# Side-chain requirements of a nanobody interface with a bacterial cupin

This site on a bacterial cupin poses a problem of mixed chemistry. Exposed carboxylates and arginines, which are costly to strip of water, lie alongside loops of proline and glycine, which offer mainly backbone and small nonpolar surfaces. A binder must accommodate both kinds of surface at once.

Target sequence: MPEIRKVALDEVVANRRRGGDIRVLLSPKTVGSTSGFFGVLTLEPGEYVSEHYHPYSEEFLYVVSGRITARLNGDQYLDVVAGEGVMVPRDVRHRVTNPGTGPAVVTFCLTPLAPRPDLGHVDTEELPAPAEAQVDVGAAR

Starting nanobody sequence: DVQLQESGGGLVQAGGSLRLSCAASGSSISDYLAGWWRQAPGKEREFVARIDYSGSTFLADSVKGRFTISIDSAENTLALQMNRLKPEDTAVYYCFARDARYYWGQGTQVTVSS

Structure prediction before any mutation:
């Protein structure tokens, strides 16, 4: 029987390159997943995640607390508050902002996995923190 | 872990100034995203200011131009300089530091009289 283990938020390194605090808890790298990866985004008031899209994956978002605004394909805006979820289709550019006065906490899941981690995201604006460490999700075996 | 202790609160007339200080111990405050939140009576806690790992600052619109946030790495302290205070700035001010989780101080009362 395969060993099933949990991963705490403080056991993983934050990816801050696109903005915010993005921590992938469950992935090929951490738990040997083959179908996708799952993590938590935390955005302080006024922080954002820079615009990008996923050519291989759908992205499922659920807002745990606070609120976000997603800008989609540069011209559509969607407000998502605690208790609501959104699926971002493949190739849809999205930029996520916390317009609120409190922190936003969002879970996310991307599935299926890209063939390699470096193919999973395509950036369409300048990274806000390009000097921060690269953190990848690993690859399916 | 980091422990945080605020000081510098008090009563001040509108238009006056106060400087809040947050002493950090156990870890260097510079290793965290650090800042200030405040809570007025009957209201939700609201963001005031932060300084990130690179030293970049961000302030809430309601305090821009009046408040300044800084870190003194040698003293391991975070400061909030509050100028041109208004009665609506009256609140308990909380210092915070964050990595995977938030660490909070006990809070310091600021009261701005008209």
């Amino acid at each position: 029987m395969p060993e099933i283990r949990k991963v705490a938020l403080d056991e993983v390194v934050a990816n801050r390159r696109r903005g915010g605090d993005i921590r992938v808890l469950l992935s090929p790298k951490t738990v040997g997943s083959t179908s996708g990866f799952f993590g938590v985004l935390t955005l302080e008031p006024g922080e954002y995640v820079s615009e990008h899209y996923h050519p291989y994956s759908e992205e499922f978002l659920y807002v745990v607390s606070g609120r976000i605004t997603a800008r989609l394909n540069g011209d559509q805006y969607l407000d998502v508050v605690a208790g609501e979820g959104v699926m971002v289709p493949r190739d849809v550019r999205h930029r996520v902002t916390n317009p609120g006065t409190g922190p936003a906490v969002v879970t996310f899941c991307l599935t299926p996995l890209a063939p390699r981690p470096d193919l999973g995201h395509v950036d369409t604006e300048e990274l806000p923190a390009p000097a921060e460490a690269q953190v990848d999700v690993g690859a399916a075996r | 872990d980091v422990q945080l202790q605020e000081s510098g609160g008090g009563l001040v007339q509108a238009g006056g100034s106060l400087r809040l200080s947050c002493a950090a111990s156990g870890s260097s405050i510079s290793d965290y995203l650090a800042g200030w939140w405040r809570q007025a009576p009957g209201k939700e806690r609201e963001f005031v200011a932060r300084i990130d790992y690179s030293g970049s600052t961000f302030l809430a619109d309601s305090v821009k131009g009046r408040f300044t946030i800084s870190i003194d790495s040698a003293e391991n302290t975070l400061a909030l300089q509050m100028n041109r205070l208004k009665p609506e700035d009256t609140a308990v001010y909380y210092c915070f530091a964050r990595d995977a989780r938030y660490y909070w101080g006990q809070g310091t009362q600021v009261t701005v009289s008209s």

All structures and outcomes here are computed rather than measured, each verdict reflecting a structure prediction model's assessment of the interface.

In the starting design, binder Leu33 (CDR1), Arg50 (CDR2), and Arg98 and Tyr102 (CDR3) surround target Glu44. Binder Trp37, Phe47 and Phe58 cover the target loops around Pro45 and Pro103, while binder Tyr53 and Arg101 reach target Arg16 and Asp10, respectively. Each trial modifies the best design so far, the incumbent, and is compared with it.

## 1. A100Y

A100Y, in CDR3, makes the nanobody less likely to bind, by the model. The alanine rests against target Asp10, whereas the tyrosine variant has no reliable predicted pose. A phenol ring may be too bulky for a place occupied by a methyl group. The starting design remains the incumbent.

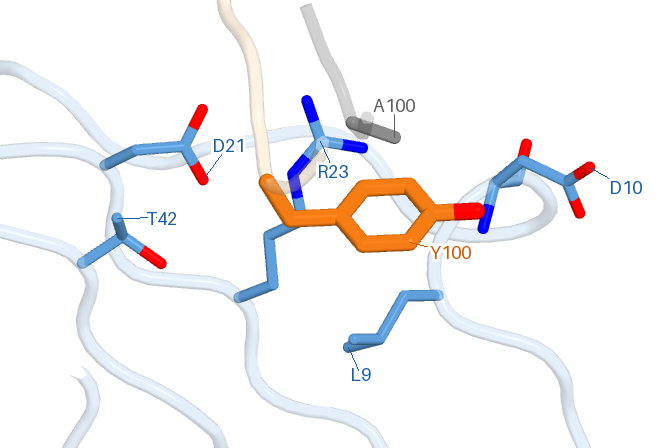
A100Y near target Leu9, Asp10, Asp21 and Arg23, with the old side chain gray, the new one orange and target residues blue. Here and below, any dashes link polar atoms that lie close in one sampled model; a bond that most other predictions lack is treated as absent in the text.

## 2. R50N

With R50N, in CDR2, the model judges binding less likely. Binder Arg50 lies against target Glu44 and Glu47 and hydrogen-bonds to the backbone of Pro45. The variant cannot be placed with confidence, but a short, neutral asparagine presumably suits this acidic stretch less well than a long cation. Arg50 stays.

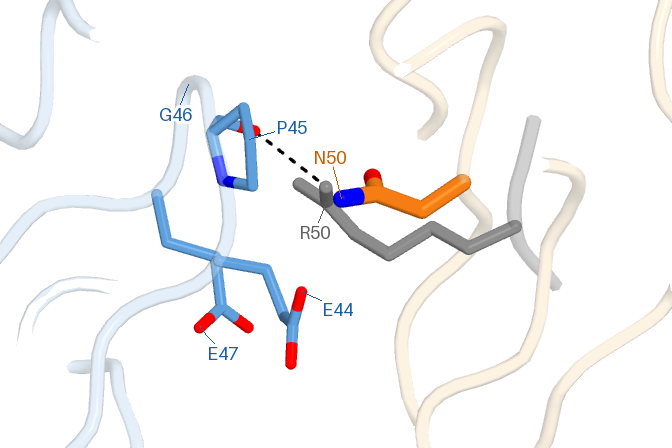
R50N beside target Glu44, Pro45, Gly46 and Glu47.

## 3. A100P

The A100P variant is predicted to be far less likely to bind. Alanine's contact with target Asp10 gives way to an uncertain pose. Proline restricts the backbone and removes an amide hydrogen, so it may distort CDR3. The substitution is discarded.

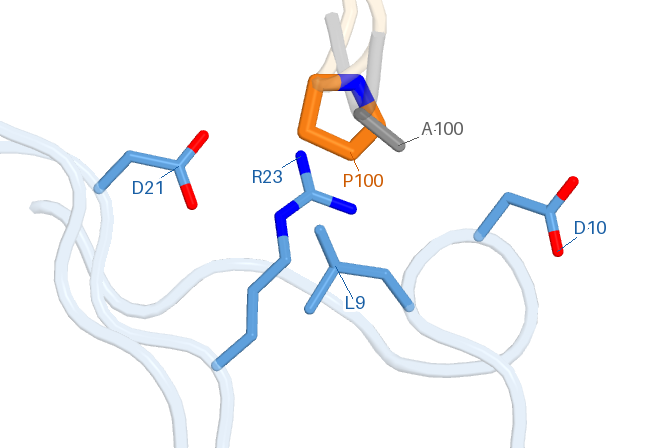
A100P, laid onto the incumbent's pose, near target Leu9, Asp10, Asp21 and Arg23.

## 4. Y53T

Y53T, in CDR2, lowers the modelled likelihood of binding. The tyrosine both touches target Arg16 and hydrogen-bonds to it. Threonine keeps a hydroxyl but may be too short to reach, although the model offers no dependable complex in which to check this. The incumbent is unchanged.

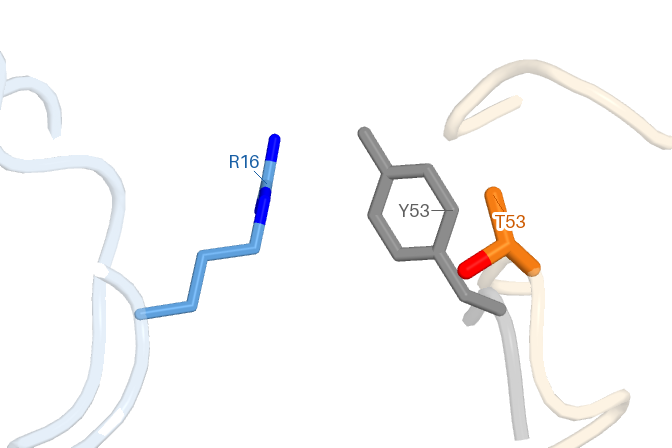
Y53T beside target Arg16.

## 5. D99K

D99K, in CDR3, leaves the design less likely to bind, according to the model. Binder Asp99 only grazes target Asp21 and Arg23, and the lysine variant finds no convincing pose. One possibility is that the new positive charge is repelled by target Arg23. The lysine is not adopted.

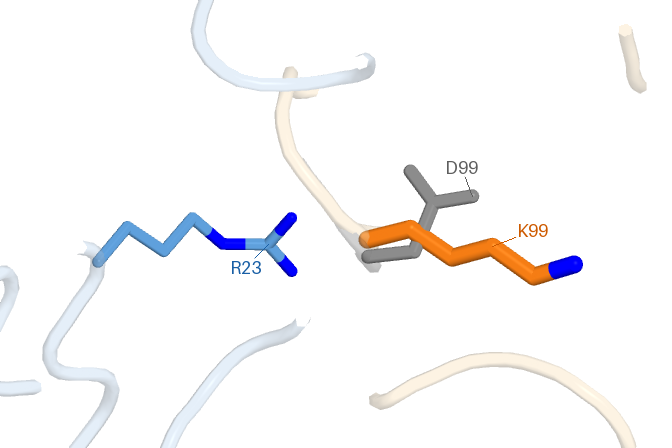
D99K beside target Arg23.

## 6. Y53W

For Y53W, the prediction is a lower chance of binding. Tyrosine's hydrogen bond and packing with target Arg16 have no trustworthy counterpart in the variant. Aromatic character alone appears insufficient, and the larger indole may fit poorly. The starting design is retained.

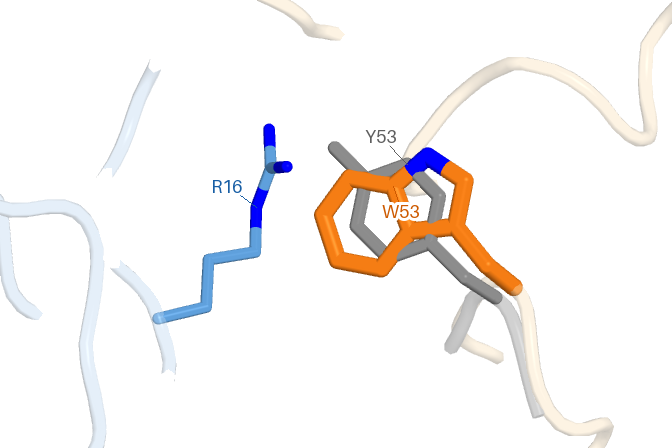
Y53W beside target Arg16.

## 7. L33P

L33P, in CDR1, makes binding far less likely in the model. The leucine sits against target Glu44, while the proline variant has no well-defined placement. Proline probably sacrifices that contact and may also disturb the local backbone. Leu33 is kept.

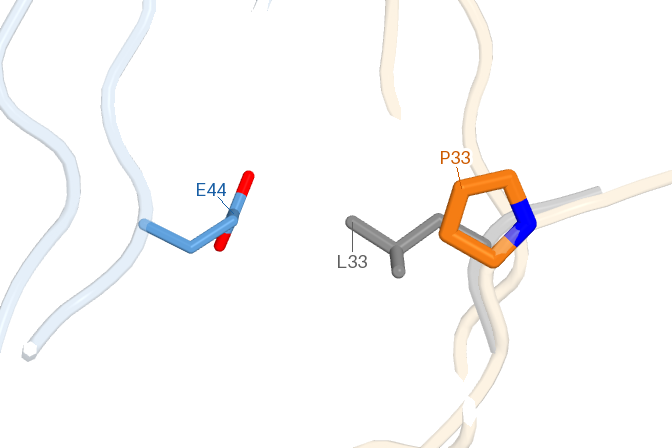
L33P, superimposed on the incumbent's pose, with target Glu44.

## 8. Y102R

With Y102R, in CDR3, the nanobody is more likely to bind, by the model. Tyrosine hydrogen-bonds to target Glu44 and lies against both it and Pro103. Arginine keeps the Pro103 contact and forms a salt bridge with Glu44, suggesting that this carboxylate prefers a charged partner to a neutral donor.

Neighbouring contacts also shift. Binder Phe96 and Arg98 now pack against target Glu44, and binder Phe58 against target Pro45. Meanwhile, binder Arg50 loses contact with Glu44, and Arg98 gives up its packing and salt bridge with target Asp21. The variant becomes the incumbent.

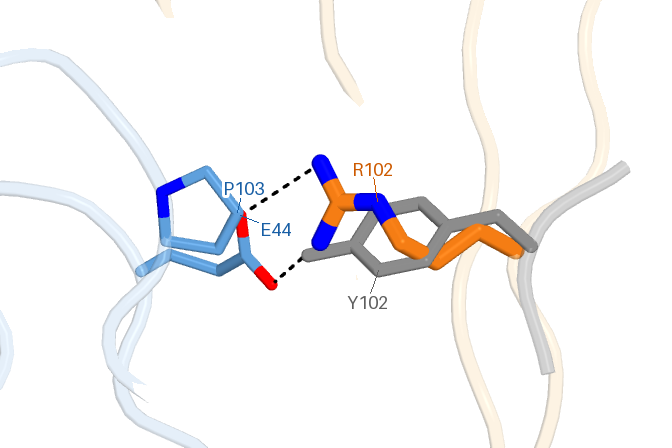
Y102R beside target Glu44 and Pro103.

## 9. I29L+Y53Q

I29L+Y53Q raises the predicted likelihood of binding. Binder position 29, in CDR1, makes no consistent target contact as either isoleucine or leucine. At position 53, the incumbent's tyrosine now simply rests against target Arg16, and glutamine does the same. The contacts therefore do not explain the gain, and neither substitution can be credited alone. Both are carried forward.

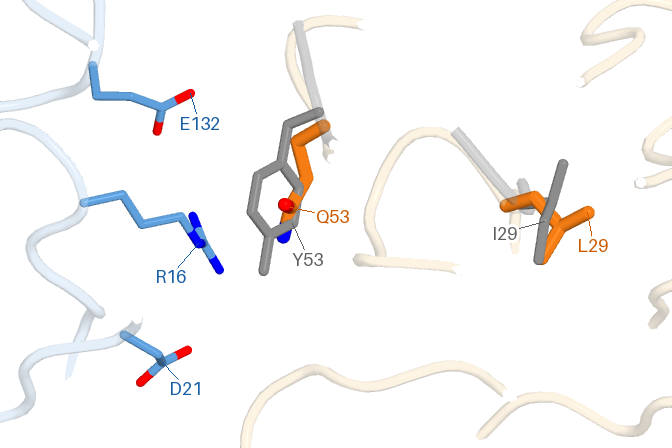
I29L+Y53Q, with target Arg16, Asp21 and Glu132.

## 10. R50N

R50N, applied to the new incumbent, is judged by the model far less likely to bind. In this background, binder Arg50 again touches both target Glu44 and Glu47. Asparagine preserves the hydrogen bond to the backbone of target Pro45 but meets neither glutamate.

Elsewhere, binder Trp37 loses target Thr101 and Gly102, and binder Gln53 loses target Arg16. New contacts from binder Leu33, Phe47 and Arg98 to target Glu47, Thr101 and the Thr42 backbone, respectively, evidently do not compensate. Arginine's reach and charge seem to matter beyond its backbone hydrogen bond, and it is retained.

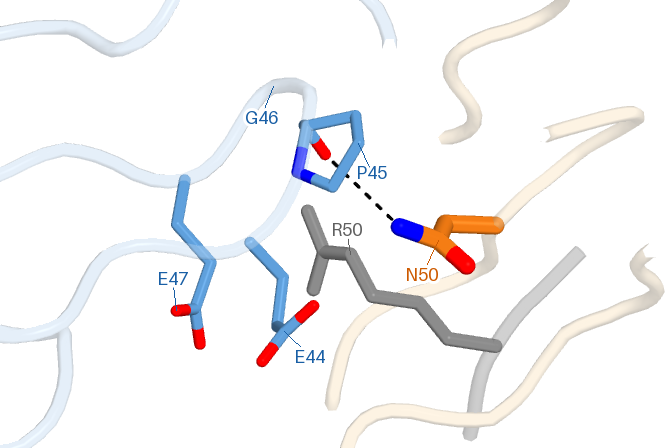
R50N with target Glu44, Pro45, Gly46 and Glu47.

## 11. R102Y

The reversion R102Y sharply reduces the modelled chance of binding. It removes the arginine that pairs with target Glu44 and touches Pro103, and no reliable pose results. This agrees with trial 8 in pointing to the value of a positive charge here. Arg102 stays.

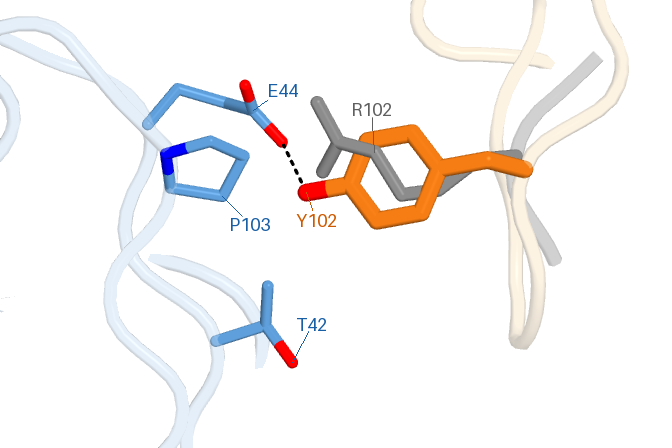
R102Y near target Thr42, Glu44 and Pro103.

## 12. F58I

After F58I, in CDR2, binding is computed to be far less likely. The phenylalanine lies over target Gly46, whereas the isoleucine variant's position is unresolved. Glycine leaves its backbone exposed, and a flat ring plausibly covers it better than a branched aliphatic group. The incumbent stands.

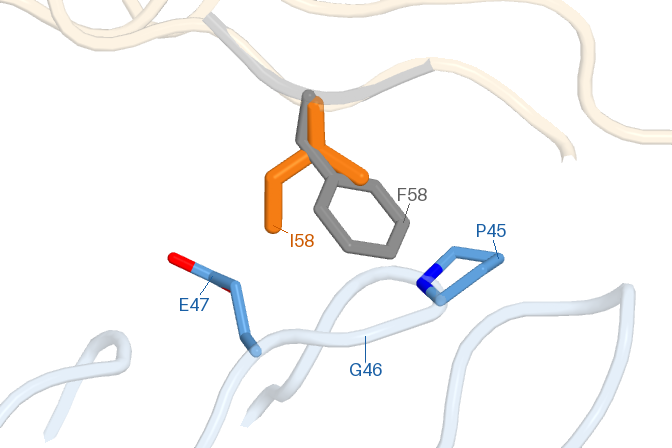
F58I, laid onto the incumbent's pose, beside target Pro45, Gly46 and Glu47.

## 13. D99G

D99G yields a design that the model finds more likely to bind. Like aspartate, glycine only brushes target Asp21 and Arg23, but the adjacent binder Arg98 gains a hydrogen bond to the backbone of target Thr42. Added flexibility may let CDR3 settle more closely. Removing the negative charge is probably not the whole explanation, since lysine also removes it and fares worse in the starting background. Gly99 joins the incumbent.

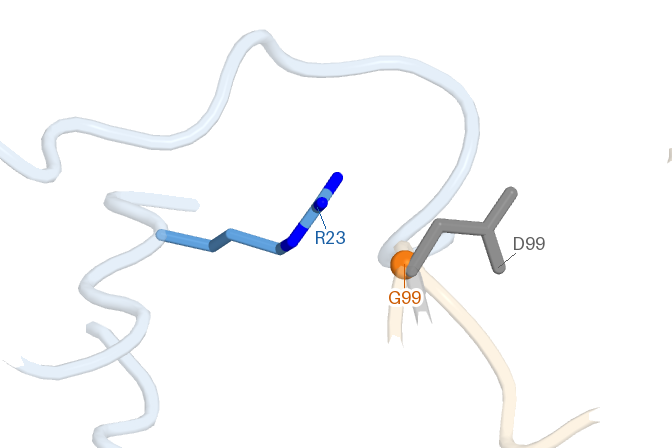
D99G beside target Arg23.

## 14. Q53I+F58I

Together, Q53I+F58I make the nanobody far less likely to bind, by the model. In the incumbent, Gln53 meets target Arg16 and Phe58 covers target Pro45 and Gly46; the variant has no credible pose. F58I is damaging alone in trial 12 and could account for the result, so the effect of Q53I is unknown. Neither is kept.

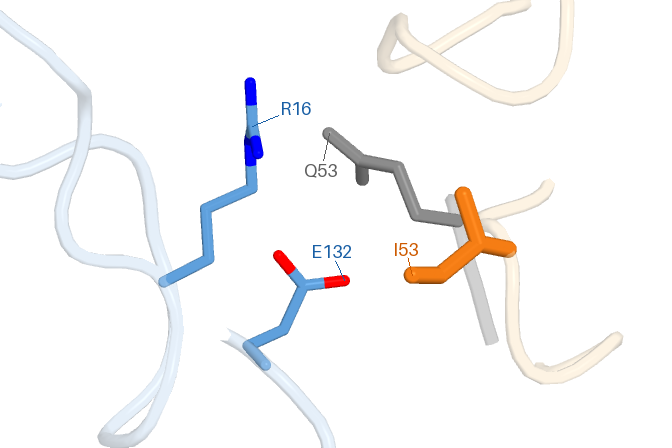
Q53I, superimposed on the incumbent's pose, near target Arg16 and Glu132.

## 15. L33N+R98Q

Under L33N+R98Q, the predicted likelihood of binding falls steeply. Binder Leu33 touches target Glu44, while binder Arg98 forms salt bridges with target Glu44 and Glu47, packs against Thr42 and Glu44, and hydrogen-bonds to the Thr42 backbone. The variant cannot be positioned reliably. Neutral glutamine cannot form those salt bridges, and asparagine offers less nonpolar surface than leucine, but their shares of the loss cannot be separated. Both are discarded.

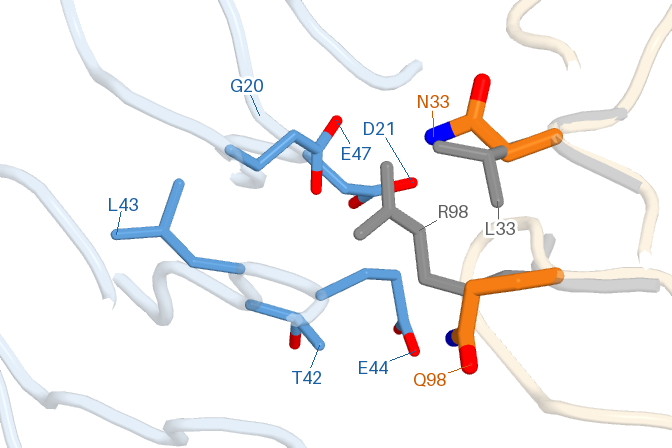
L33N+R98Q, laid onto the incumbent's pose, near target Asp21, Thr42, Glu44 and Glu47.

## What the target asks of a binder

The best design carries I29L+Y53Q+D99G+Y102R. By the model it is far more likely to bind than the starting nanobody, although its interface is predicted with only moderate confidence.

Final sequence: DVQLQESGGGLVQAGGSLRLSCAASGSSLSDYLAGWWRQAPGKEREFVARIDQSGSTFLADSVKGRFTISIDSAENTLALQMNRLKPEDTAVYYCFARGARRYWGQGTQVTVSS

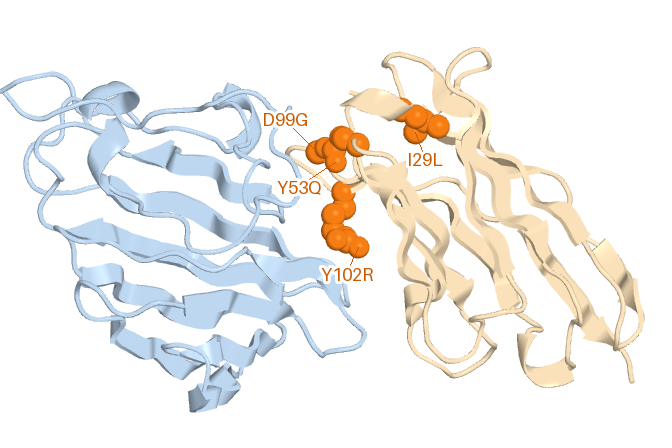
The final complex, with the target pale blue, the binder pale orange and side chains that differ from the start as orange spheres.

The predictions favor long, positively charged side chains around target Glu44 and Glu47, supplied by binder Arg50, Arg98 and Arg102. Single substitutions support this at positions 50 and 102, whereas the case for Arg98 rests on its contacts and a paired substitution. Binder Leu33 and Phe96 add nonpolar packing against Glu44, and an aromatic ring at position 58 appears to suit target Pro45 and Gly46. Framework Trp37 and Phe47 cover the target's proline-containing loops, and binder Arg101 pairs with target Asp10, but these positions are untested.

At the margins, the model prefers small residues in CDR3, namely glycine at 99 and alanine at 100, and accepts glutamine at 53 when accompanied by Leu29. It disfavors proline at 33 or 100, tyrosine at 100, lysine at 99, threonine or tryptophan at 53, isoleucine at 58, and the neutral replacements tried for the arginines that face the target's glutamates.